Substitutions in an antibody Fv modelled against a Nisaea Hpt domain-containing protein

Target, an Hpt domain-containing protein from Nisaea: MTDGDLRQAFLALRDEFLEICRGRIGVIERNWSEITSGSDDAKNPEALEFVKREAHTIAGTSGTYGYADVSKSAKELEVLCIRLMDQGVSDMDDAQKEELAAAVTSLLEESTRMFADPEIGTVPF

Starting Fv, with heavy and light chains each numbered sequentially: VH: QVQLVQSGAEVKKPGASVKVSCKAFGYTFTSYLIHWVRQAPGQGLEWVGWIDPKSGRTRYAQKFQGRVTMTRDTSISTAYMELSRLRSDDTAVYYCARQDITWIYPYFDYWGQGTMVTVSS VL: DIQMTQSPSSVSASVGDRVTIACQASQSISNYLNWYQQRPGKAPQLLIYKASTLHSGVPSRFSGSGSGTDFTLTINSLQPEDFATYYCQQLFLPPATFGGGTKLEIK

Predicted starting complex, target first:
Amino acid sequence: MTDGDLRQAFLALRDEFLEICRGRIGVIERNWSEITSGSDDAKNPEALEFVKREAHTIAGTSGTYGYADVSKSAKELEVLCIRLMDQGVSDMDDAQKEELAAAVTSLLEESTRMFADPEIGTVPF
Amino acid sequence: QVQLVQSGAEVKKPGASVKVSCKAFGYTFTSYLIHWVRQAPGQGLEWVGWIDPKSGRTRYAQKFQGRVTMTRDTSISTAYMELSRLRSDDTAVYYCARQDITWIYPYFDYWGQGTMVTVSS
Amino acid sequence: DIQMTQSPSSVSASVGDRVTIACQASQSISNYLNWYQQRPGKAPQLLIYKASTLHSGVPSRFSGSGSGTDFTLTINSLQPEDFATYYCQQLFLPPATFGGGTKLEIK
């Protein structure tokens, strides 16, 4: 197997990751929008759980493909979600709401950069 | 109001360079990628590249690699595209357009008015 | 690069007609397909994103459909201001690519 063959196999797996990751980020956006709109506060714990689970998976898988900034932002979001869920989602103060907004925004920005330029993260095969 | 305002029309000779500006109004400049798209007379739209105003990172279409340079000045919310070693087939209207990086679905919601660049002897 | 093929390249129609424009991608782009309208002498304007979502302020006579490789823009009850060139665009994978355009003219 040549180095060219290994690179092509890696890029195929990376492209599959990107396609799946778009869906995961979409879940985060949708659930974040529900939380910020305040349309049904009783759903906020469930919405935050979806955000946490997708952030966890993004953190692990994006790191595999060398998307360090995405992985870092996703991990920070996951950790924050865990902390907020442990305290009780209805007990978030304004500073915590701002912290959550910043963490989600950071992940959205880094993910958008990744999709616009998949080459920023490719690791040598 | 959101607006992208581009510099005026340019007439250049083959071999020269041109630098087009795109000044942003009414929004946070560093929250949007700036794309450049050109349209030759009577032709369709062709993507040239983008710049991320926050970091200054760029990506160029392979066709323009080595001839195009995109820069920005965040203090005046302005993006620039410089195209060197001009040839007659670079004659086109050059547009800037923005893409929200805080929104995952990519589209160009606002465009500049276009800058006509004519390359002739 | 992902090739975007539009058809027809031009269409003549009358006010009140229903017009359908097709766009085909050389590989699946999921729903990452946008439509732009370009009036003569003007910059393109976003019309539809995510294959079927109307951009803010776009009249409901415009609709989009499709997923994967085959996409359609439909204009119901054509109005005088709709005579323009229409472009599809994918932003699924770089580089961004556009269809060749469909010029809609008054019959």
């Amino acid at each position: 197997m040549t180095d060219g063959d290994l690179r092509q196999a890696f890029l195929a797996l990376r492209d599959e990751f990107l396609e799946i990751c778009r869906g995961r980020i979409g879940v985060i956006e949708r659930n974040w929008s529900e939380i910020t709109s305040g349309s049904d506060d009783a759903k906020n714990p469930e919405a935050l759980e979806f955000v946490k689970r997708e952030a966890h998976t993004i953190a692990g898988t994006s790191g595999t493909y060398g998307y360090a900034d995405v992985s870092k932002s996703a991990k920070e979001l996951e950790v924050l979600c865990i902390r907020l869920m442990d305290q009780g989602v209805s007990d978030m103060d304004d500073a915590q709401k701002e912290e959550l907004a910043a963490a989600v925004t950071s992940l959205l920005e880094e993910s958008t950069r990744m999709f616009a330029d998949p080459e920023i993260g490719t690791v040598p095969f | 109001q959101v607006q992208l305002v581009q510099s005026g029309a340019e007439v250049k000779k083959p071999g020269a360079s041109v630098k087009v500006s795109c000044k942003a109004f009414g929004y946070t400049f560093t929250s949007y990628l700036i794309h450049w798209v050109r349209q030759a007379p009577g032709q369709g739209l062709e993507w040239v590249g983008w710049i991320d105003p926050k970091s200054g990172r760029t990506r160029y279409a392979q066709k323009f690699q080595g001839r195009v340079t995109m820069t920005r000045d965040t203090s005046i919310s302005t993006a620039y595209m410089e195209l060197s070693r001009l040839r007659s087939d670079d004659t086109a209207v050059y547009y800037c357009a923005r893409q929200d990086i805080t929104w995952i679905y990519p589209y160009f919601d606002y465009w500049g008015q276009g800058t006509m660049v004519t390359v002739s002897s | 690069d992902i090739q975007m093929t539009q058809s027809p390249s031009s269409v003549s129609a009358s006010v009140g007609d229903r017009v359908t424009i097709a766009c085909q991608a050389s590989q699946s782009i999921s729903n990452y397909l946008n439509w732009y309208q370009q009036r003569p002498g003007k910059a393109p304007q976003l019309l539809i994103y995510k294959a079927s979502t109307l951009h803010s302020g776009v009249p409901s006579r415009f609709s989009g459909s499709g997923s994967g490789t085959d996409f359609t823009l439909t204009i119901n009850s054509l109005q005088p201001e709709d005579f323009a060139t229409y472009y599809c665009q994918q932003l699924f994978l770089p580089p961004a690519t556009f269809g060749g355009g469909t010029k809609l003219e008054i019959k």

All structures and effects described here are model-based predictions, and none was tested experimentally.

1. Heavy Ile101Lys replaced a CDR-H3 residue that lay against target Glu109 and Thr112 and hydrogen-bonded to Thr112 through its backbone. Introduced into the starting design, which served as the initial template, it produced a predicted loss in binding. The variant had no reliably modelled binding position. Despite the nearby glutamate, this site probably needed nonpolar contact more than a complementary charge.

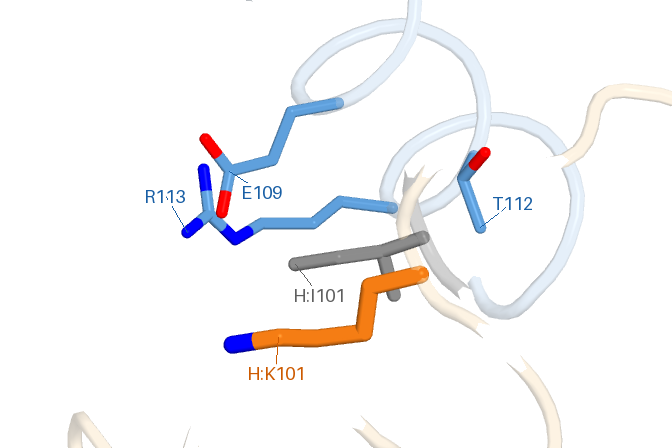
Heavy Ile101Lys, with the old side chain in gray, the new one in orange, and target Glu109, Thr112 and Arg113 in blue. Throughout, dashed lines are the polar contacts of just the one model drawn; some don't hold up in repeat predictions, and the text doesn't count them.

2. Heavy Ile101Gln put a neutral amide in place of the same isoleucine, beside target Glu109 and Thr112. The substitution likely disfavored complex formation, and the template was kept. No well-defined complex emerged, which suggested that a polar side chain suited this position poorly even without a charge.

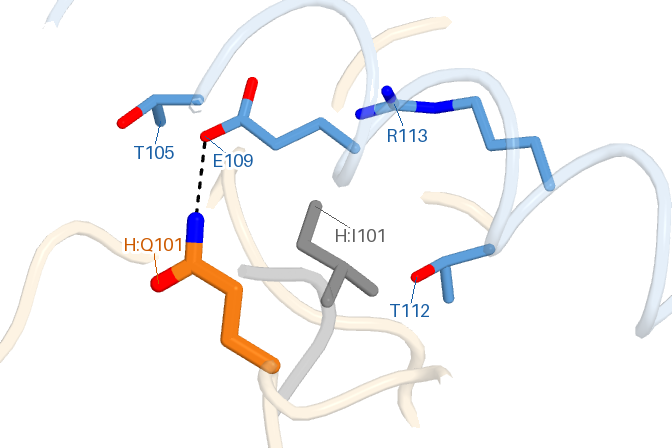
Heavy Ile101Gln with target Thr105, Glu109, Thr112 and Arg113.

3. Light Pro94Leu changed the CDR-L3 proline that rested on target Pro118. Against the target, this variant was predicted to perform worse than the template. Its placement was too uncertain for new contacts to be assigned. Proline restricts the backbone, so the larger, more flexible leucine may have disturbed both the loop's shape and its fit against the target.

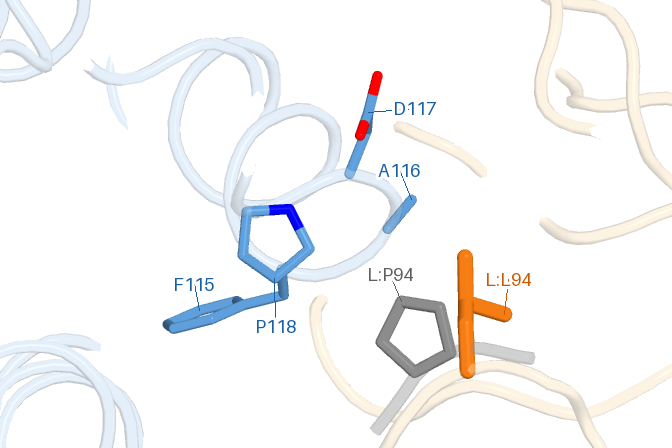
Light Pro94Leu with target Phe115, Ala116, Asp117 and Pro118.

4. Heavy Asp52His replaced the CDR-H2 aspartate that formed a salt bridge with target Arg113. In the template, it produced a loss in computed binding. The Fv could not be placed on the target with confidence. Histidine is mostly uncharged at neutral pH and presumably could not stand in for the carboxylate as a partner for arginine.

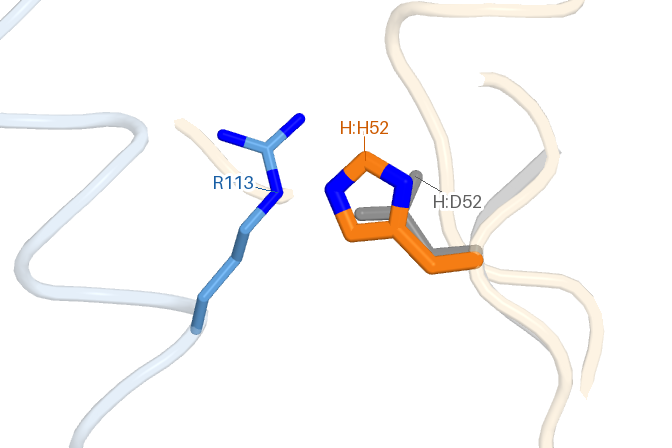
Heavy Asp52His, laid onto the template's pose, with target Arg113.

5. Heavy Asp52Trp exchanged the same partner of target Arg113 for a large aromatic residue. This substitution likely disfavored complex formation, and Asp52 was retained. Again, no dependable binding geometry was obtained. Although tryptophan can stack against arginine, both results pointed to a preference for a small, negatively charged side chain here.

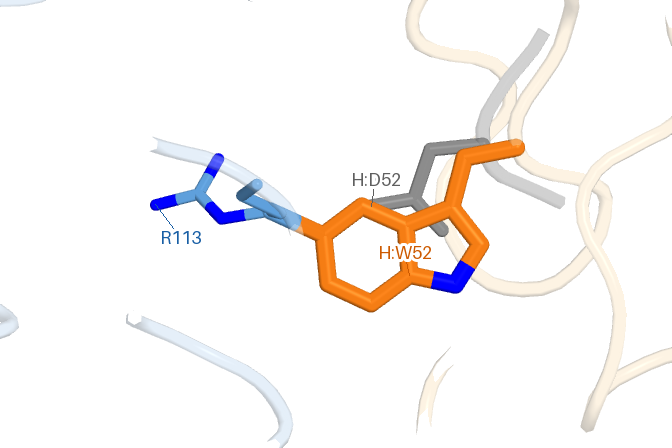
Heavy Asp52Trp with target Arg113.

6. Heavy Ile101Pro placed a cyclic residue where isoleucine touched target Glu109 and made its backbone hydrogen bond to Thr112. The variant performed worse than the template in the predictions. Its contacts could not be established. Proline lacks an amide hydrogen and has little reach, so it may have compromised the loop's backbone interactions as well as its side-chain packing.

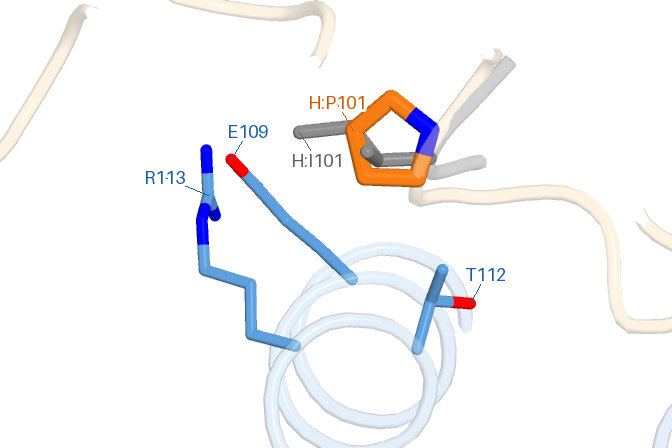
Heavy Ile101Pro with target Glu109, Thr112 and Arg113.

7. Heavy Ile101Trp enlarged the hydrophobic side chain that met target Glu109 and Thr112. Introduced into the template, it produced a predicted loss in binding. The modelled Fv found no convincing position on the target. Hydrophobicity alone appeared insufficient, perhaps because the rigid indole was too bulky for the space against the target helix.

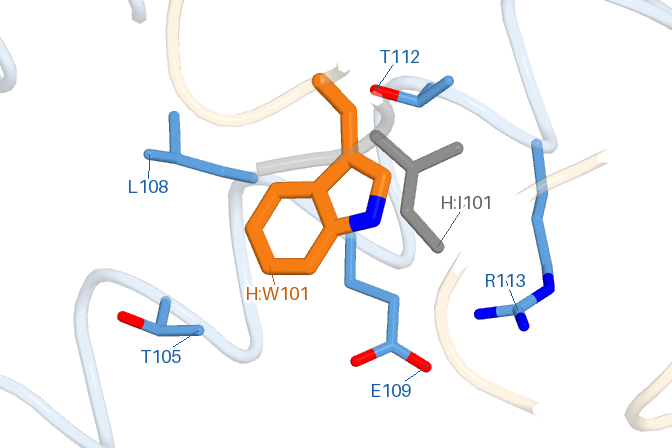
Heavy Ile101Trp with target Thr105, Leu108, Glu109, Thr112 and Arg113.

8. Heavy Ile101Leu swapped the isoleucine contacting target Glu109 and Thr112 for its isomer. The substitution was predicted to favor complex formation strongly, and this variant became the template. Leucine kept those contacts and the backbone hydrogen bond to Thr112, and it also reached target Arg113. Elsewhere, light Tyr32 gained a hydrogen bond to target Arg22, while heavy Lys54 lost its salt bridge with target Glu109. Moving the branch one carbon farther from the backbone probably let an aliphatic side chain of unchanged size fit the helix better, without the polarity, constraint or bulk of the other replacements.

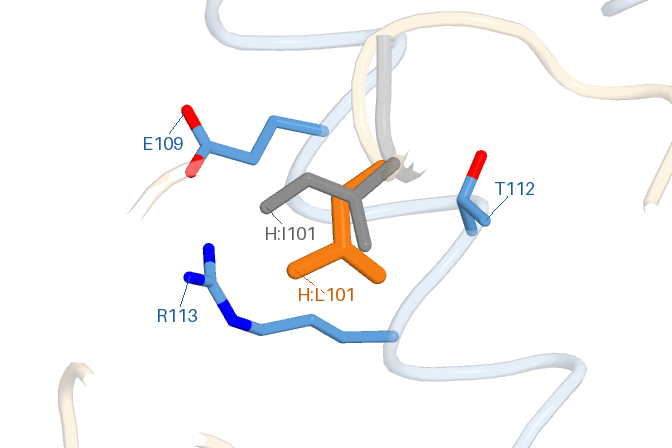
Heavy Ile101Leu with target Glu109, Thr112 and Arg113.

9. Heavy Thr102Leu altered the next CDR-H3 residue, which touched target Thr105 in the new template. Against the target, the variant was predicted to perform worse than that template and was set aside. Leucine contacted both Thr105 and Glu109. Heavy Trp50 regained a hydrogen bond to the backbone of target Ala116, heavy Lys54 paired again with target Glu109, and light Phe92 met target Glu19. However, the hydrogen bonds from the heavy Ile104 backbone to target Glu29 and from light Tyr32 to target Arg22 disappeared. These losses may have outweighed the added contacts.

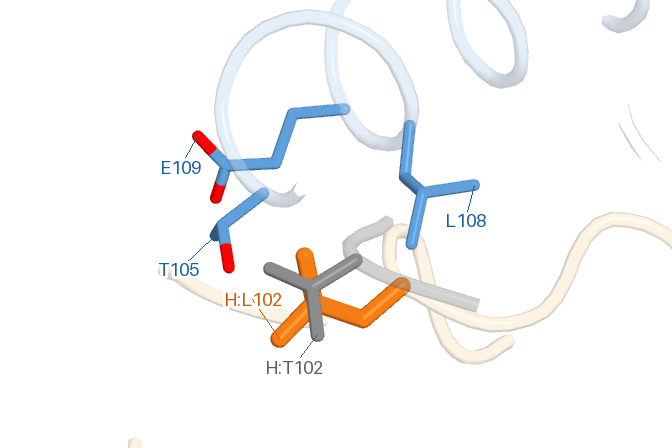
Heavy Thr102Leu with target Thr105, Leu108 and Glu109.

10. Heavy Arg57Lys changed a CDR-H2 arginine that formed a salt bridge with target Asp117 and leaned on Ile120. It produced no net change in predicted binding, and the template kept its arginine. Lysine preserved the salt bridge but not the Ile120 contact, and the hydrogen bond between light Tyr32 and target Arg22 was also lost. The positive charge therefore seemed to matter more than the group that carried it.

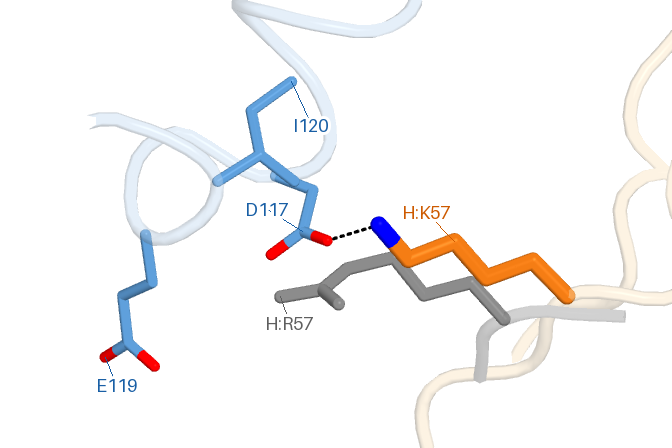
Heavy Arg57Lys with target Asp117, Glu119 and Ile120.

11. Heavy Leu33Asn replaced a CDR-H1 leucine that only grazed target Ala116. The substitution likely disfavored complex formation, and by a wide margin. Asparagine made the same marginal contact, so the target contacts did not explain the result. One possibility was that leucine supported the neighboring binding loops through nonpolar packing within the Fv.

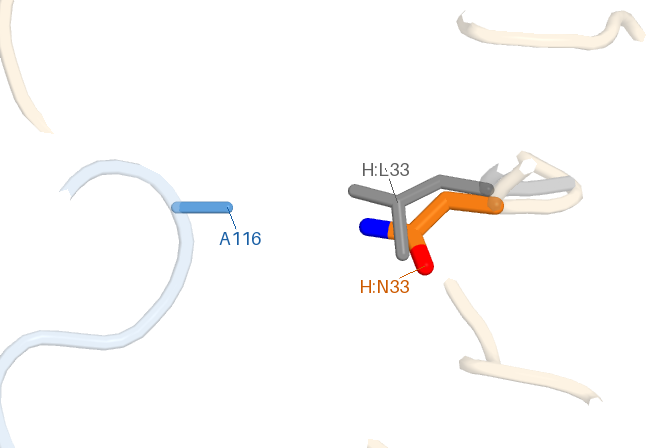
Heavy Leu33Asn with target Ala116.

12. Light Tyr32Arg replaced the CDR-L1 tyrosine that lay against target Arg22 and hydrogen-bonded to it. The variant was computed to perform on par with the template and was not carried forward. The new arginine formed a salt bridge with target Glu19 but sat near the like charge of target Arg22, which now also touched heavy Ile104. The new attraction plausibly offset the repulsion and the lost tyrosine contacts.

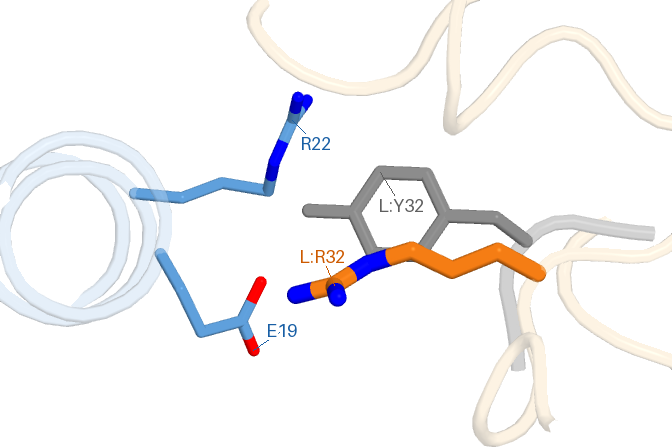
Light Tyr32Arg with target Glu19 and Arg22.

13. Heavy Ile104Asp changed a CDR-H3 residue that sat among target Ile25, Glu29, Ser111, Thr112 and Phe115, with its backbone hydrogen-bonded to Glu29. Introduced into the template, it produced a large loss in predicted binding. No trustworthy arrangement of the complex remained. Aspartate would have put a charge into a partly hydrophobic patch and close to target Glu29, probably adding desolvation and repulsion penalties to the loss of packing.

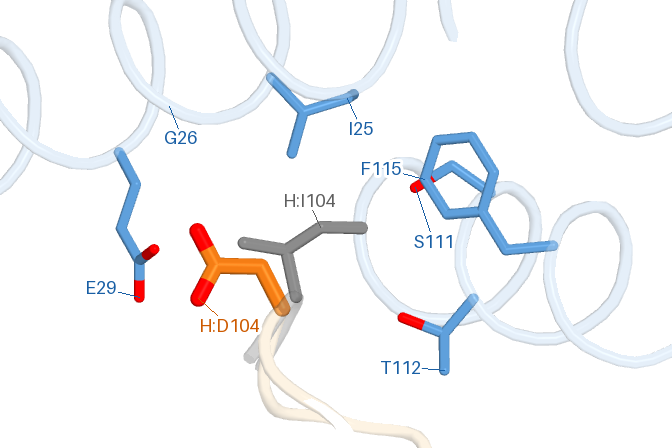
Heavy Ile104Asp with target Ile25, Gly26, Glu29, Ser111, Thr112 and Phe115.

14. Heavy Thr102Lys put a long, basic side chain in place of the threonine touching target Thr105. It likely left complex formation unaffected, and the template was unchanged. Lysine lay along target Thr105 and Glu109 without forming a salt bridge. As with leucine at this position, reaching Glu109 was apparently not enough for a gain, although lysine spared the hydrogen bonds elsewhere.

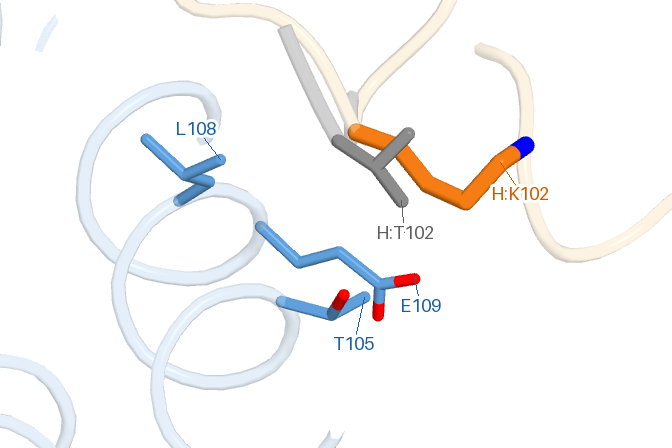
Heavy Thr102Lys with target Thr105, Leu108 and Glu109.

15. Heavy Ser55Arg replaced a CDR-H2 serine that had no consistent contact with the target. The variant was predicted to perform better than the template and took its place. Arginine formed salt bridges with target Asp69 and Glu110 and rested against target Arg113. Its length probably gave access to acidic residues beyond the reach of serine, and their attraction appeared to outweigh the nearby positive charge of Arg113.

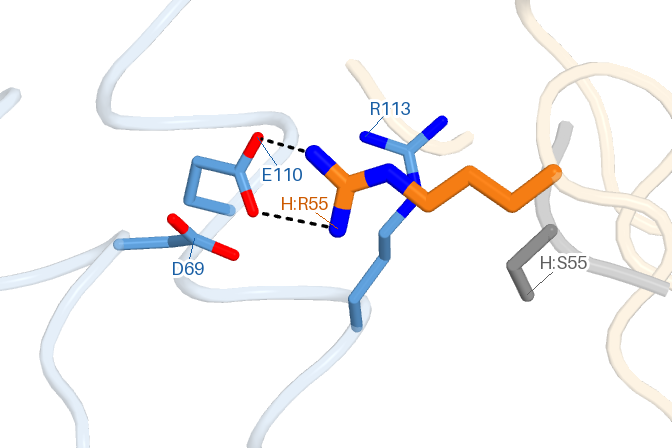
Heavy Ser55Arg with target Asp69, Glu110 and Arg113.

16. Heavy Leu33Ala shortened the CDR-H1 leucine that brushed target Ala116. In the template now carrying heavy Leu101 and Arg55, it produced a large loss in computed binding. Alanine made no persistent target contact. In CDR-H3, the backbone hydrogen bonds from Leu101 to target Thr112 and from Ile104 to target Glu29 were lost, as was the contact of Ile104 with target Ser111. Together with the asparagine result, this suggested that the nonpolar bulk of heavy Leu33 helped to support CDR-H3.

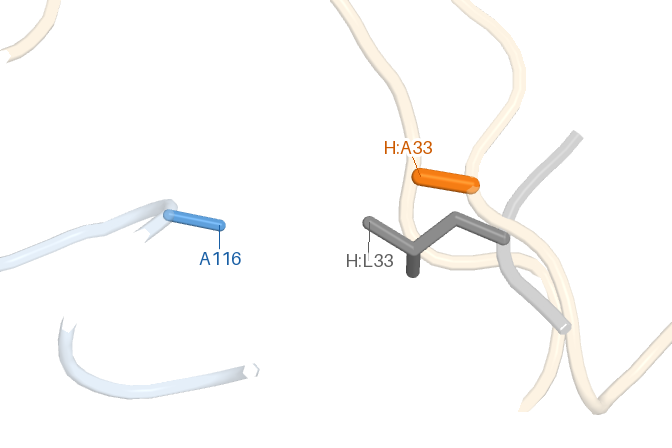
Heavy Leu33Ala with target Ala116.

17. Heavy Thr102Arg replaced a threonine that, in the current template, touched both target Thr105 and Glu109. The substitution likely favored complex formation and was carried forward. Arginine touched the same residues and formed no salt bridge, so the contacts alone did not account for the gain. Its broad guanidinium group may have suited this polar, acidic surface better than leucine or lysine did, although those were assessed in an earlier template.

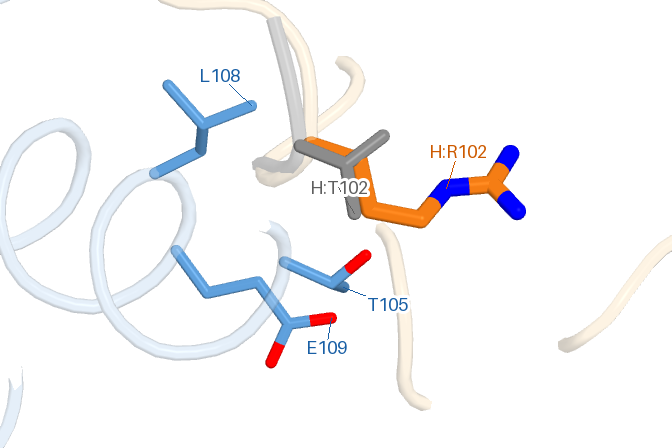
Heavy Thr102Arg with target Thr105, Leu108 and Glu109.

The best design overall combined heavy Ile101Leu, Ser55Arg and Thr102Arg. It was predicted to bind far better than the starting Fv, and its interface was modelled with confidence.

Final design: VH: QVQLVQSGAEVKKPGASVKVSCKAFGYTFTSYLIHWVRQAPGQGLEWVGWIDPKRGRTRYAQKFQGRVTMTRDTSISTAYMELSRLRSDDTAVYYCARQDLRWIYPYFDYWGQGTMVTVSS VL: DIQMTQSPSSVSASVGDRVTIACQASQSISNYLNWYQQRPGKAPQLLIYKASTLHSGVPSRFSGSGSGTDFTLTINSLQPEDFATYYCQQLFLPPATFGGGTKLEIK

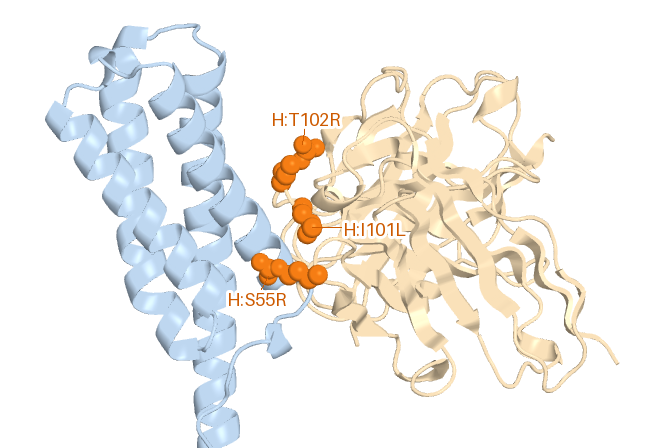
The whole final complex, with the target in pale blue, the Fv in pale orange and the side chains that differ from the start as orange spheres.

Taken together, the predictions favored a binder that set medium-sized aliphatic side chains from CDR-H3 against the target's helices. Heavy position 101 was best filled by leucine, lying on target Glu109, Thr112 and Arg113, while heavy Ile104 covered target Ile25 and Phe115. Their backbones hydrogen-bonded to target Thr112 and Glu29, respectively. Arginine was preferred at heavy position 102, beside target Thr105 and Glu109, and leucine at heavy position 33, probably as a support for the loop.

Around this core, the predictions favored complementary charges in CDR-H2: heavy Asp52 facing target Arg113, heavy Arg55 reaching target Asp69 and Glu110, and heavy Arg57 and Arg59 facing target Asp117, with lysine serving about equally at position 57. On the light chain, Tyr32 and Phe92 engaged target Arg22, although arginine was tolerated at position 32, and proline was preferred to leucine at position 94, against target Pro118.

The predictions disfavored polar, charged, cyclic or very bulky residues at heavy position 101, leucine at 102, an acidic residue at 104 and loss of the carboxylate at 52. They also disfavored a small or polar residue at heavy position 33, even though that site scarcely met the target.